Q: The target is a PH domain-containing protein from Nocardioides.

Target sequence: MSRHPMPHGNPLLRALFAMLLLWPRVEVTASSLVVALGWSFRATVPRASIAAVAAVPWRRLSIGAHGWRGRWLVNTASGPLVRITVEPAAEGRVLGVPVRLRELTLSIEDVDAFLTDLR

Starting minibinder: DDERELERIAKATAKLIKKPLSKISGLSKKEKKRIEEEAAAALFQQFFPGIDEENPKLKKLFLRTVKKALN

Predicted starting complex, target first:
């Protein structure tokens, strides 16, 4: 199991996440990719379902968990992004509610380490 | 389907709003309703930024579902 830190923004943003209990977590195990943002978003994606993983260009994107129609973003700060294509769709949870996951984009501090770990 | 998923999240959103608001005394009915409406709109924009531009009915469905669940 490997942890992959998500970036922290400025100190005020980090403190806000802590006060709201929005603990970011990205872990790669032998069988799965685990992503959480506290109570707002959770997913466990089987490695067998990871069809593609790619670094994507940095873009100004909203902070937090956002998505629609199976395309979800979990973003903690400006910085490098990784797009994960999931096939067949996995189950995520938004506010505890099951959602389909076909694509997951994450902010990751060290994209190269993350991509290597999923190879 | 996508609309059912949105409705379920709207119901979960209503629970997220109702619990802390029930602990605040001294709010008028008008003030409570305003806070609920503002919170629902903010949470919609948090989880679903831009989907109302694609289909305006989705924001309306979400907000109506939250309002109904708060009653």
């Amino acid at each position: 199991m490997s942890r992959h830190p998500m970036p922290h923004g400025n100190p005020l943003l980090r403190a806000l996440f802590a006060m709201l209990l929005l603990w970011p977590r990205v872990e790669v195990t032998a069988s799965s990719l685990v992503v959480a943002l506290g109570w707002s978003f959770r997913a466990t994606v089987p490695r067998a379902s990871i069809a593609a993983v790619a670094a994507v260009p940095w873009r100004r994107l909203s902070i937090g968990a956002h998505g629609w129609r199976g395309r979800w973003l979990v973003n903690t700060a400006s910085g490098p992004l990784v797009r994960i294509t999931v096939e067949p769709a996995a189950e995520g949870r938004v506010l505890g509610v099951p959602v389909r996951l076909r694509e997951l984009t994450l902010s990751i501090e060290d994209v190269d380490a993350f991509l290597t770990d999923l190879r | 389907d996508d609309e059912r998923e949105l409705e379920r999240i709207a119901k979960a959103t209503a629970k997220l709003i109702k619990k802390p608001l029930s602990k605040i005394s001294g709010l008028s009915k008008k003030e409570k309703k305003r806070i609920e409406e503002e919170a629902a709109a903010a949470l919609f924009q948090q989880f679903f930024p831009g989907i109302d531009e694609e289909n305006p009915k989705l924001k309306k469905l979400f907000l109506r579902t939250v309002k109904k669940a708060l009653n």

A: Every structure and outcome here is a computed prediction, with no lab measurement behind it.

Q: Binder F47, in helix 2, rests against target S40, V94 and L95, with a backbone hydrogen bond to G67. Does F to M at position 47 make the binder less sticky?

A: Yes, it is predicted to be far less sticky. Methionine keeps the backbone bond and target L95 but loses S40 and V94, suggesting that a broad ring fills this site better.

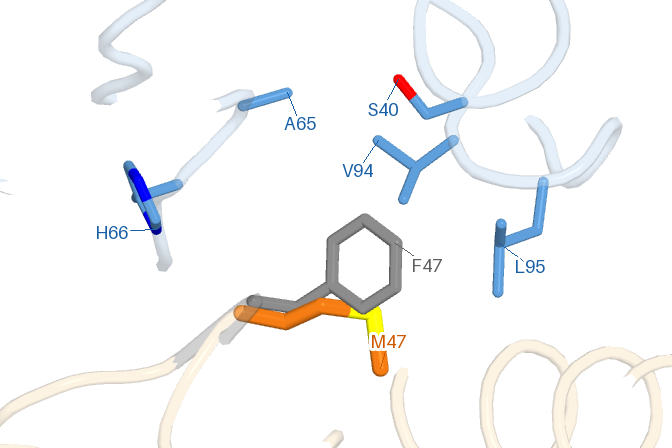
F to M at position 47, with the old side chain gray, the new one orange, and target residues including S40, V94 and L95 blue. Here and below, any dashes link polar atoms that lie close in one sampled model; the discussion ignores those that don't recur across predictions.

Q: Binder D2, in helix 1, touches target W68 and forms a salt bridge with R69. Does D to F at position 2 compromise binding?

A: Yes, predicted binding suffers badly, and the binder has no reliable placement. Losing the negative charge beside the arginine is a likely cause.

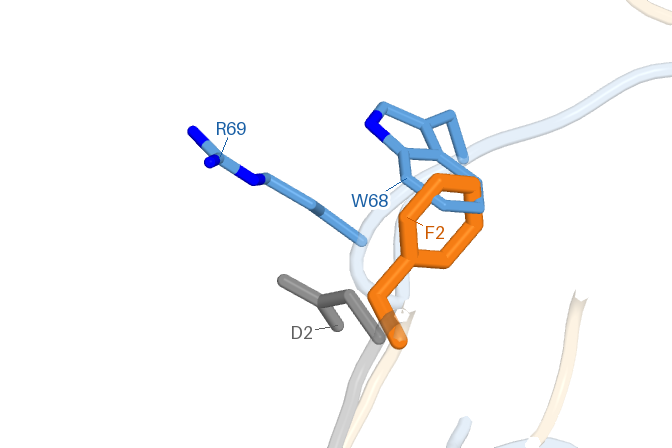
D to F at position 2, overlaid on the earlier pose beside target W68 and R69.

Q: Binder T13, in helix 1, only grazes target L95. Does T to S at position 13 make a better binder?

A: Yes, it is predicted to bind better and becomes the running best. Serine also just grazes L95, while binder Q46 gains a hydrogen bond to the backbone of target A65. The smaller residue may let the interface settle differently.

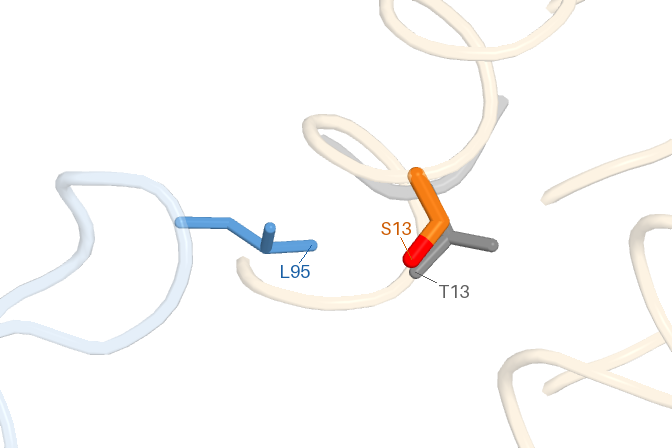
T to S at position 13, near target L95.

Q: Binder I51, in a loop, leans on target W68. Give me a call on I to V at position 51: keep, cut, or indifferent?

A: Indifferent; predicted binding is flat, so isoleucine stays. Valine still reaches W68, which seems sufficient even though binder F48 loses touch with target W72.

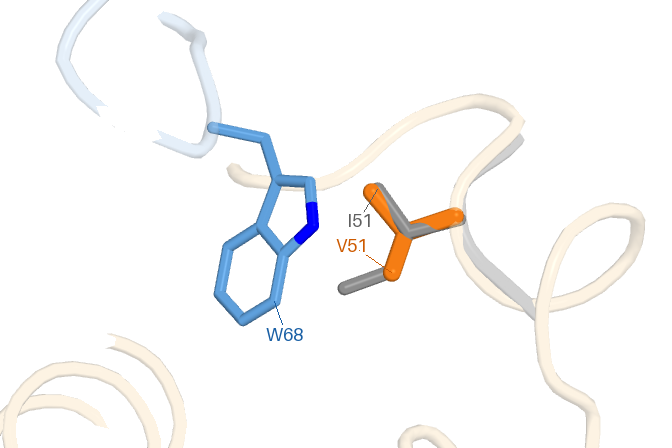
I to V at position 51, beside target W68.

Q: Binder Q46, in helix 2, hydrogen-bonds to the target backbone at I63 and A65. What does Q to L at position 46 do to affinity?

A: It lowers the predicted affinity. Leucine merely brushes target W39, I63, A65 and H66, and its side chain cannot hydrogen-bond, which probably explains the drop.

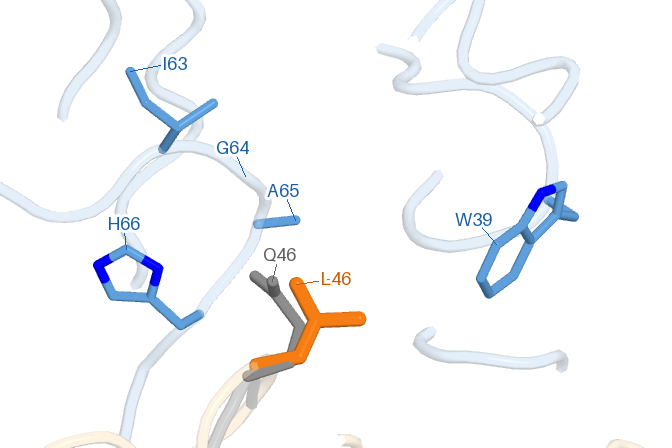
Q to L at position 46, with target W39, I63, A65 and H66.

Q: Does Q to W at position 46, replacing that same hydrogen-bonding glutamine, leave the binder less sticky?

A: Yes, less sticky in the prediction. Tryptophan finds target L22 and G64 but gives up both bonds to the backbone. With either replacement, hydrophobic bulk seems a poor trade for glutamine's amide.

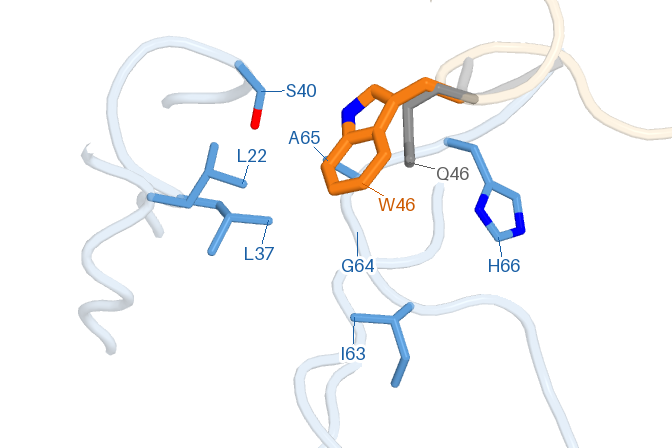
Q to W at position 46, with target L22, I63, G64 and A65.

Q: Binder L58, in helix 3, sits against target W68. Does L to I at position 58 compromise binding relative to the running best?

A: Yes, modelled binding is much weaker. The W68 contact survives, but binder D2 loses a salt bridge to target R100, binder Q46 its bond to target A65, and binder F48 its contact with target W72. Branching nearer the backbone may shift the surrounding packing.

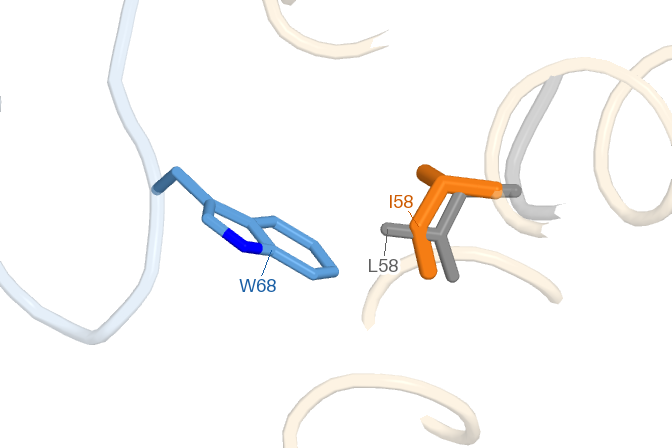
L to I at position 58, beside target W68.

Q: Binder I9, in helix 1, nestles against target V94 and V97. Is the variant with I to W at position 9 a better binder?

A: No, it is predicted to be far poorer, with no dependable docking position. Tryptophan is probably too bulky for the space beside these valines.

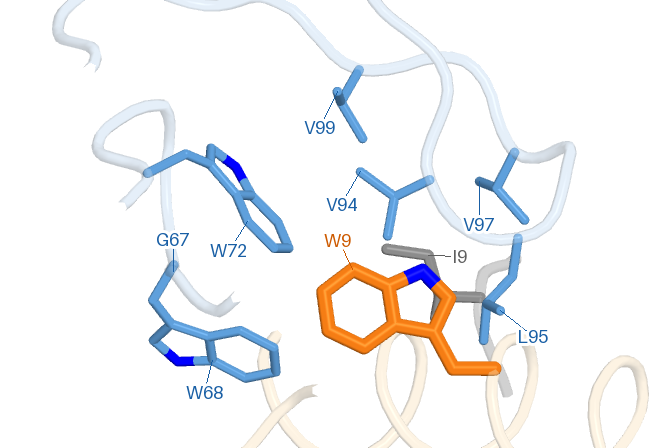
I to W at position 9, among target W68, W72, V94 and V97.

Q: Binder F48, in a loop, contacts target W68 and W72. Is F to H at position 48 a keep, a cut, or indifferent?

A: Cut; predicted binding worsens sharply, and the arrangement of the complex becomes uncertain. A smaller, more polar ring likely suits these tryptophans poorly.

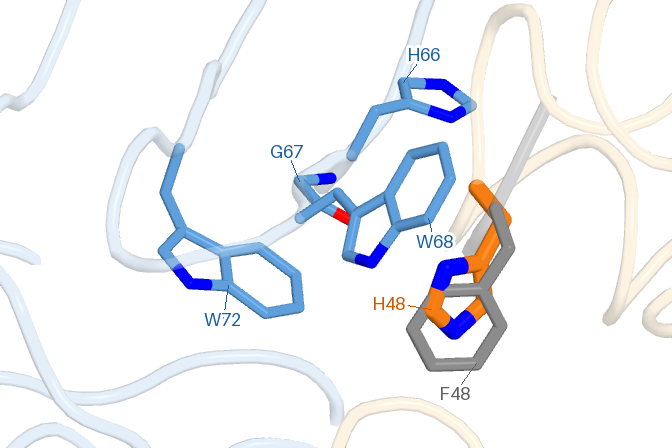
F to H at position 48, near target W68 and W72.

Q: Back at binder I9 and its neighbours, target V94 and V97, what does I to D at position 9 do to affinity?

A: It greatly lowers the expected affinity, and the binder cannot be placed with confidence. Burying a charge against hydrophobic side chains is probably too costly.

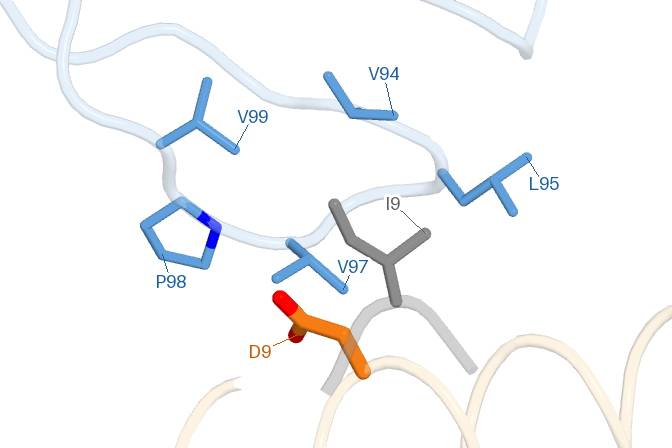
I to D at position 9, overlaid on the earlier pose near target V94 and V97.

Q: With L to V at position 58, where leucine meets target W68, does the binder become less sticky?

A: Yes, far less sticky as modelled. Valine still touches W68, but binder Q46 and F48 again lose target A65 and W72, respectively. Valine and isoleucine both branch close to the backbone, so leucine's shape appears to matter.

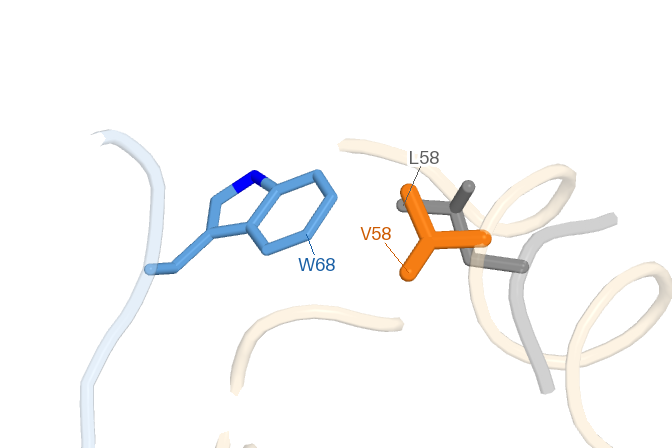
L to V at position 58, beside target W68.

Q: With S13 in place, binder F47 still meets target S40, V94, L95 and G67. Does F to M at position 47 compromise binding now?

A: Yes, predicted binding again falls steeply. Methionine retains only L95 and the backbone bond to G67, and binder E5 loses its hydrogen bond to target R100. The ring seems just as necessary here.

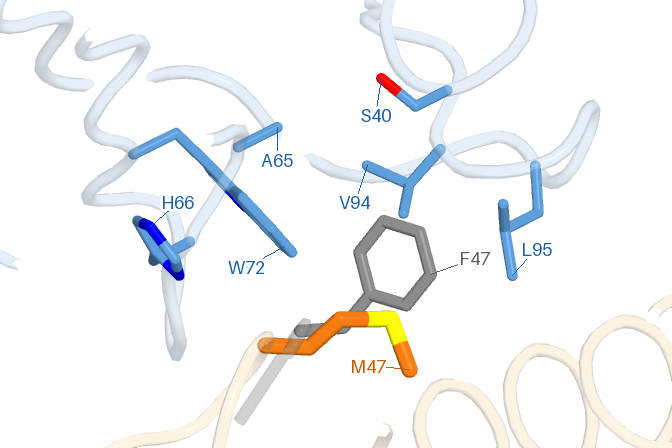
F to M at position 47, with target S40, W72, V94 and L95.

Q: Binder S13 makes only glancing contact with target L95. Does S to F at position 13 give a better binder than the running best?

A: No, a much poorer one by prediction. Phenylalanine hardly engages L95 either, while binder A12 loses that residue and binder D2 and E5 lose their bonds to target R100. Bulk here may displace helix 1.

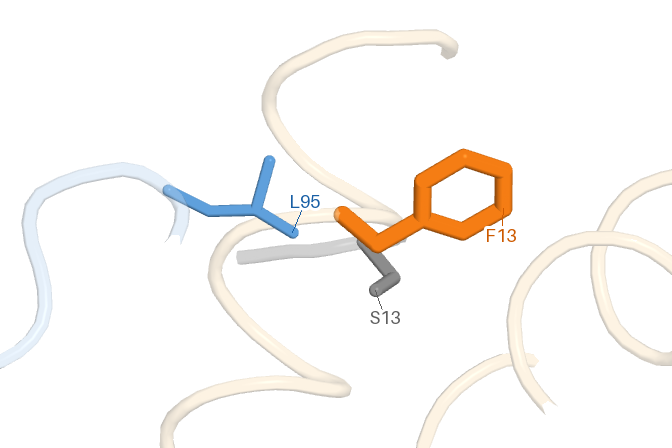
S to F at position 13, near target L95.

Q: Binder P20, in helix 1, has no consistent contact with the target. What is the call on P to V at position 20: keep, cut, or indifferent?

A: Keep; predicted binding improves, and this variant becomes the running best. Binder V20, L21 and I35 all meet target L12, and binder L16 reaches the target's own L16, although the bond to target A65 goes. The gain may come from this wider hydrophobic patch, perhaps helped by removing proline from a helix.

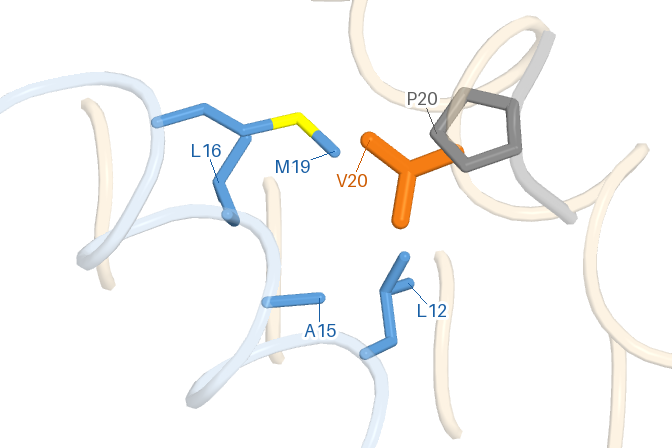
P to V at position 20, with the old binder overlaid on the new pose near target L12 and L16.

Q: Binder F47 still lies against target S40, V94 and L95. What does F to Y at position 47 do to affinity?

A: It lowers the computed affinity. Tyrosine keeps the old contacts, touches target A65 and adds a hydrogen bond to S40, so the contacts do not explain the loss. Burying its hydroxyl might cost more than the bond repays.

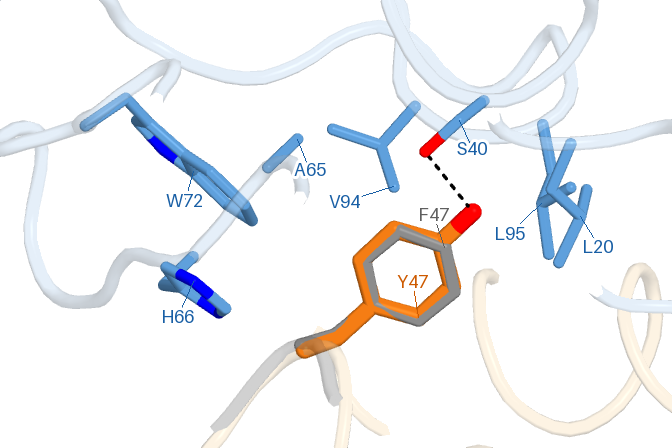
F to Y at position 47, with target S40, A65, V94 and L95.

Q: Does I to V at position 9, where isoleucine touches target V94 and V97, make the binder less sticky?

A: No, it is predicted to be about equally sticky, and I9 stays. Valine keeps both contacts, suggesting that a compact hydrophobic side chain is enough.

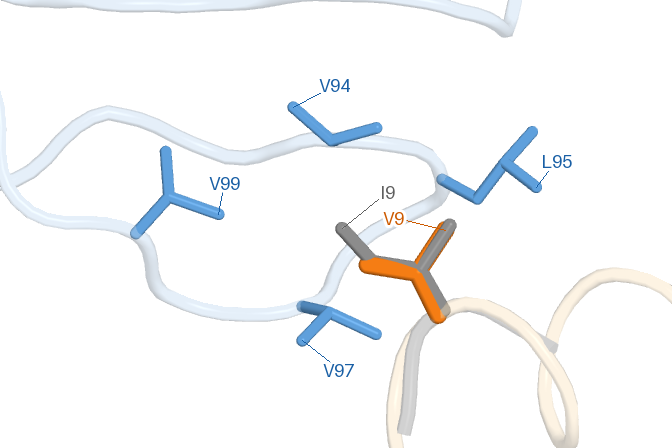
I to V at position 9, beside target V94 and V97.

Q: Binder A12, in helix 1, touches target L95. Does A to I at position 12 compromise binding?

A: Yes, severely, according to the prediction. Isoleucine keeps L95 and adds target V97, but binder V20 and L21 lose target L12, and binder L16 loses target L16. The extra bulk may lever helix 1 off that patch.

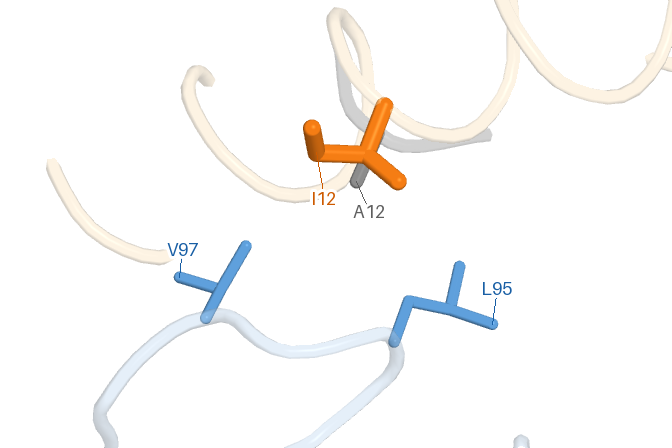
A to I at position 12, beside target L95 and V97.

Q: Which design is best overall?

A: The one carrying T to S at position 13 and P to V at position 20, which is predicted to bind far better than the start and has a confidently modelled interface.

Final sequence: DDERELERIAKASAKLIKKVLSKISGLSKKEKKRIEEEAAAALFQQFFPGIDEENPKLKKLFLRTVKKALN

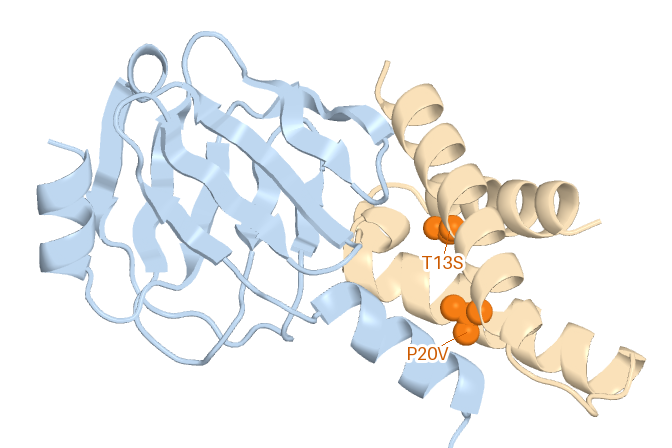
The final complex, with the target pale blue, the binder pale orange, and the changed side chains S13 and V20 as orange spheres.

Q: What does this target want from a binder?

A: The predictions favor closely fitted hydrophobic side chains along the target's strands. That means phenylalanine at binder position 47 against target S40, V94 and L95, and another at 48 against target W68 and W72. Leucine is preferred at binder position 58, while isoleucine or valine serves at 9 and 51. Valine at 20 helps extend the interface to target L12, in a helix.

They also favor polar anchors: aspartate at binder position 2 for target R69 and R100, and glutamine at 46 for the target backbone around I63. Binder positions 12 and 13 do best small.

In the binder, the predictions argue against bulk at 9, 12 or 13, negative charge at 9, hydrophobic replacements for the polar anchors, branching near the backbone at 58, methionine at 47, and more polar rings at 47 or 48. An added local contact does not by itself mean better predicted binding, especially when contacts elsewhere are lost.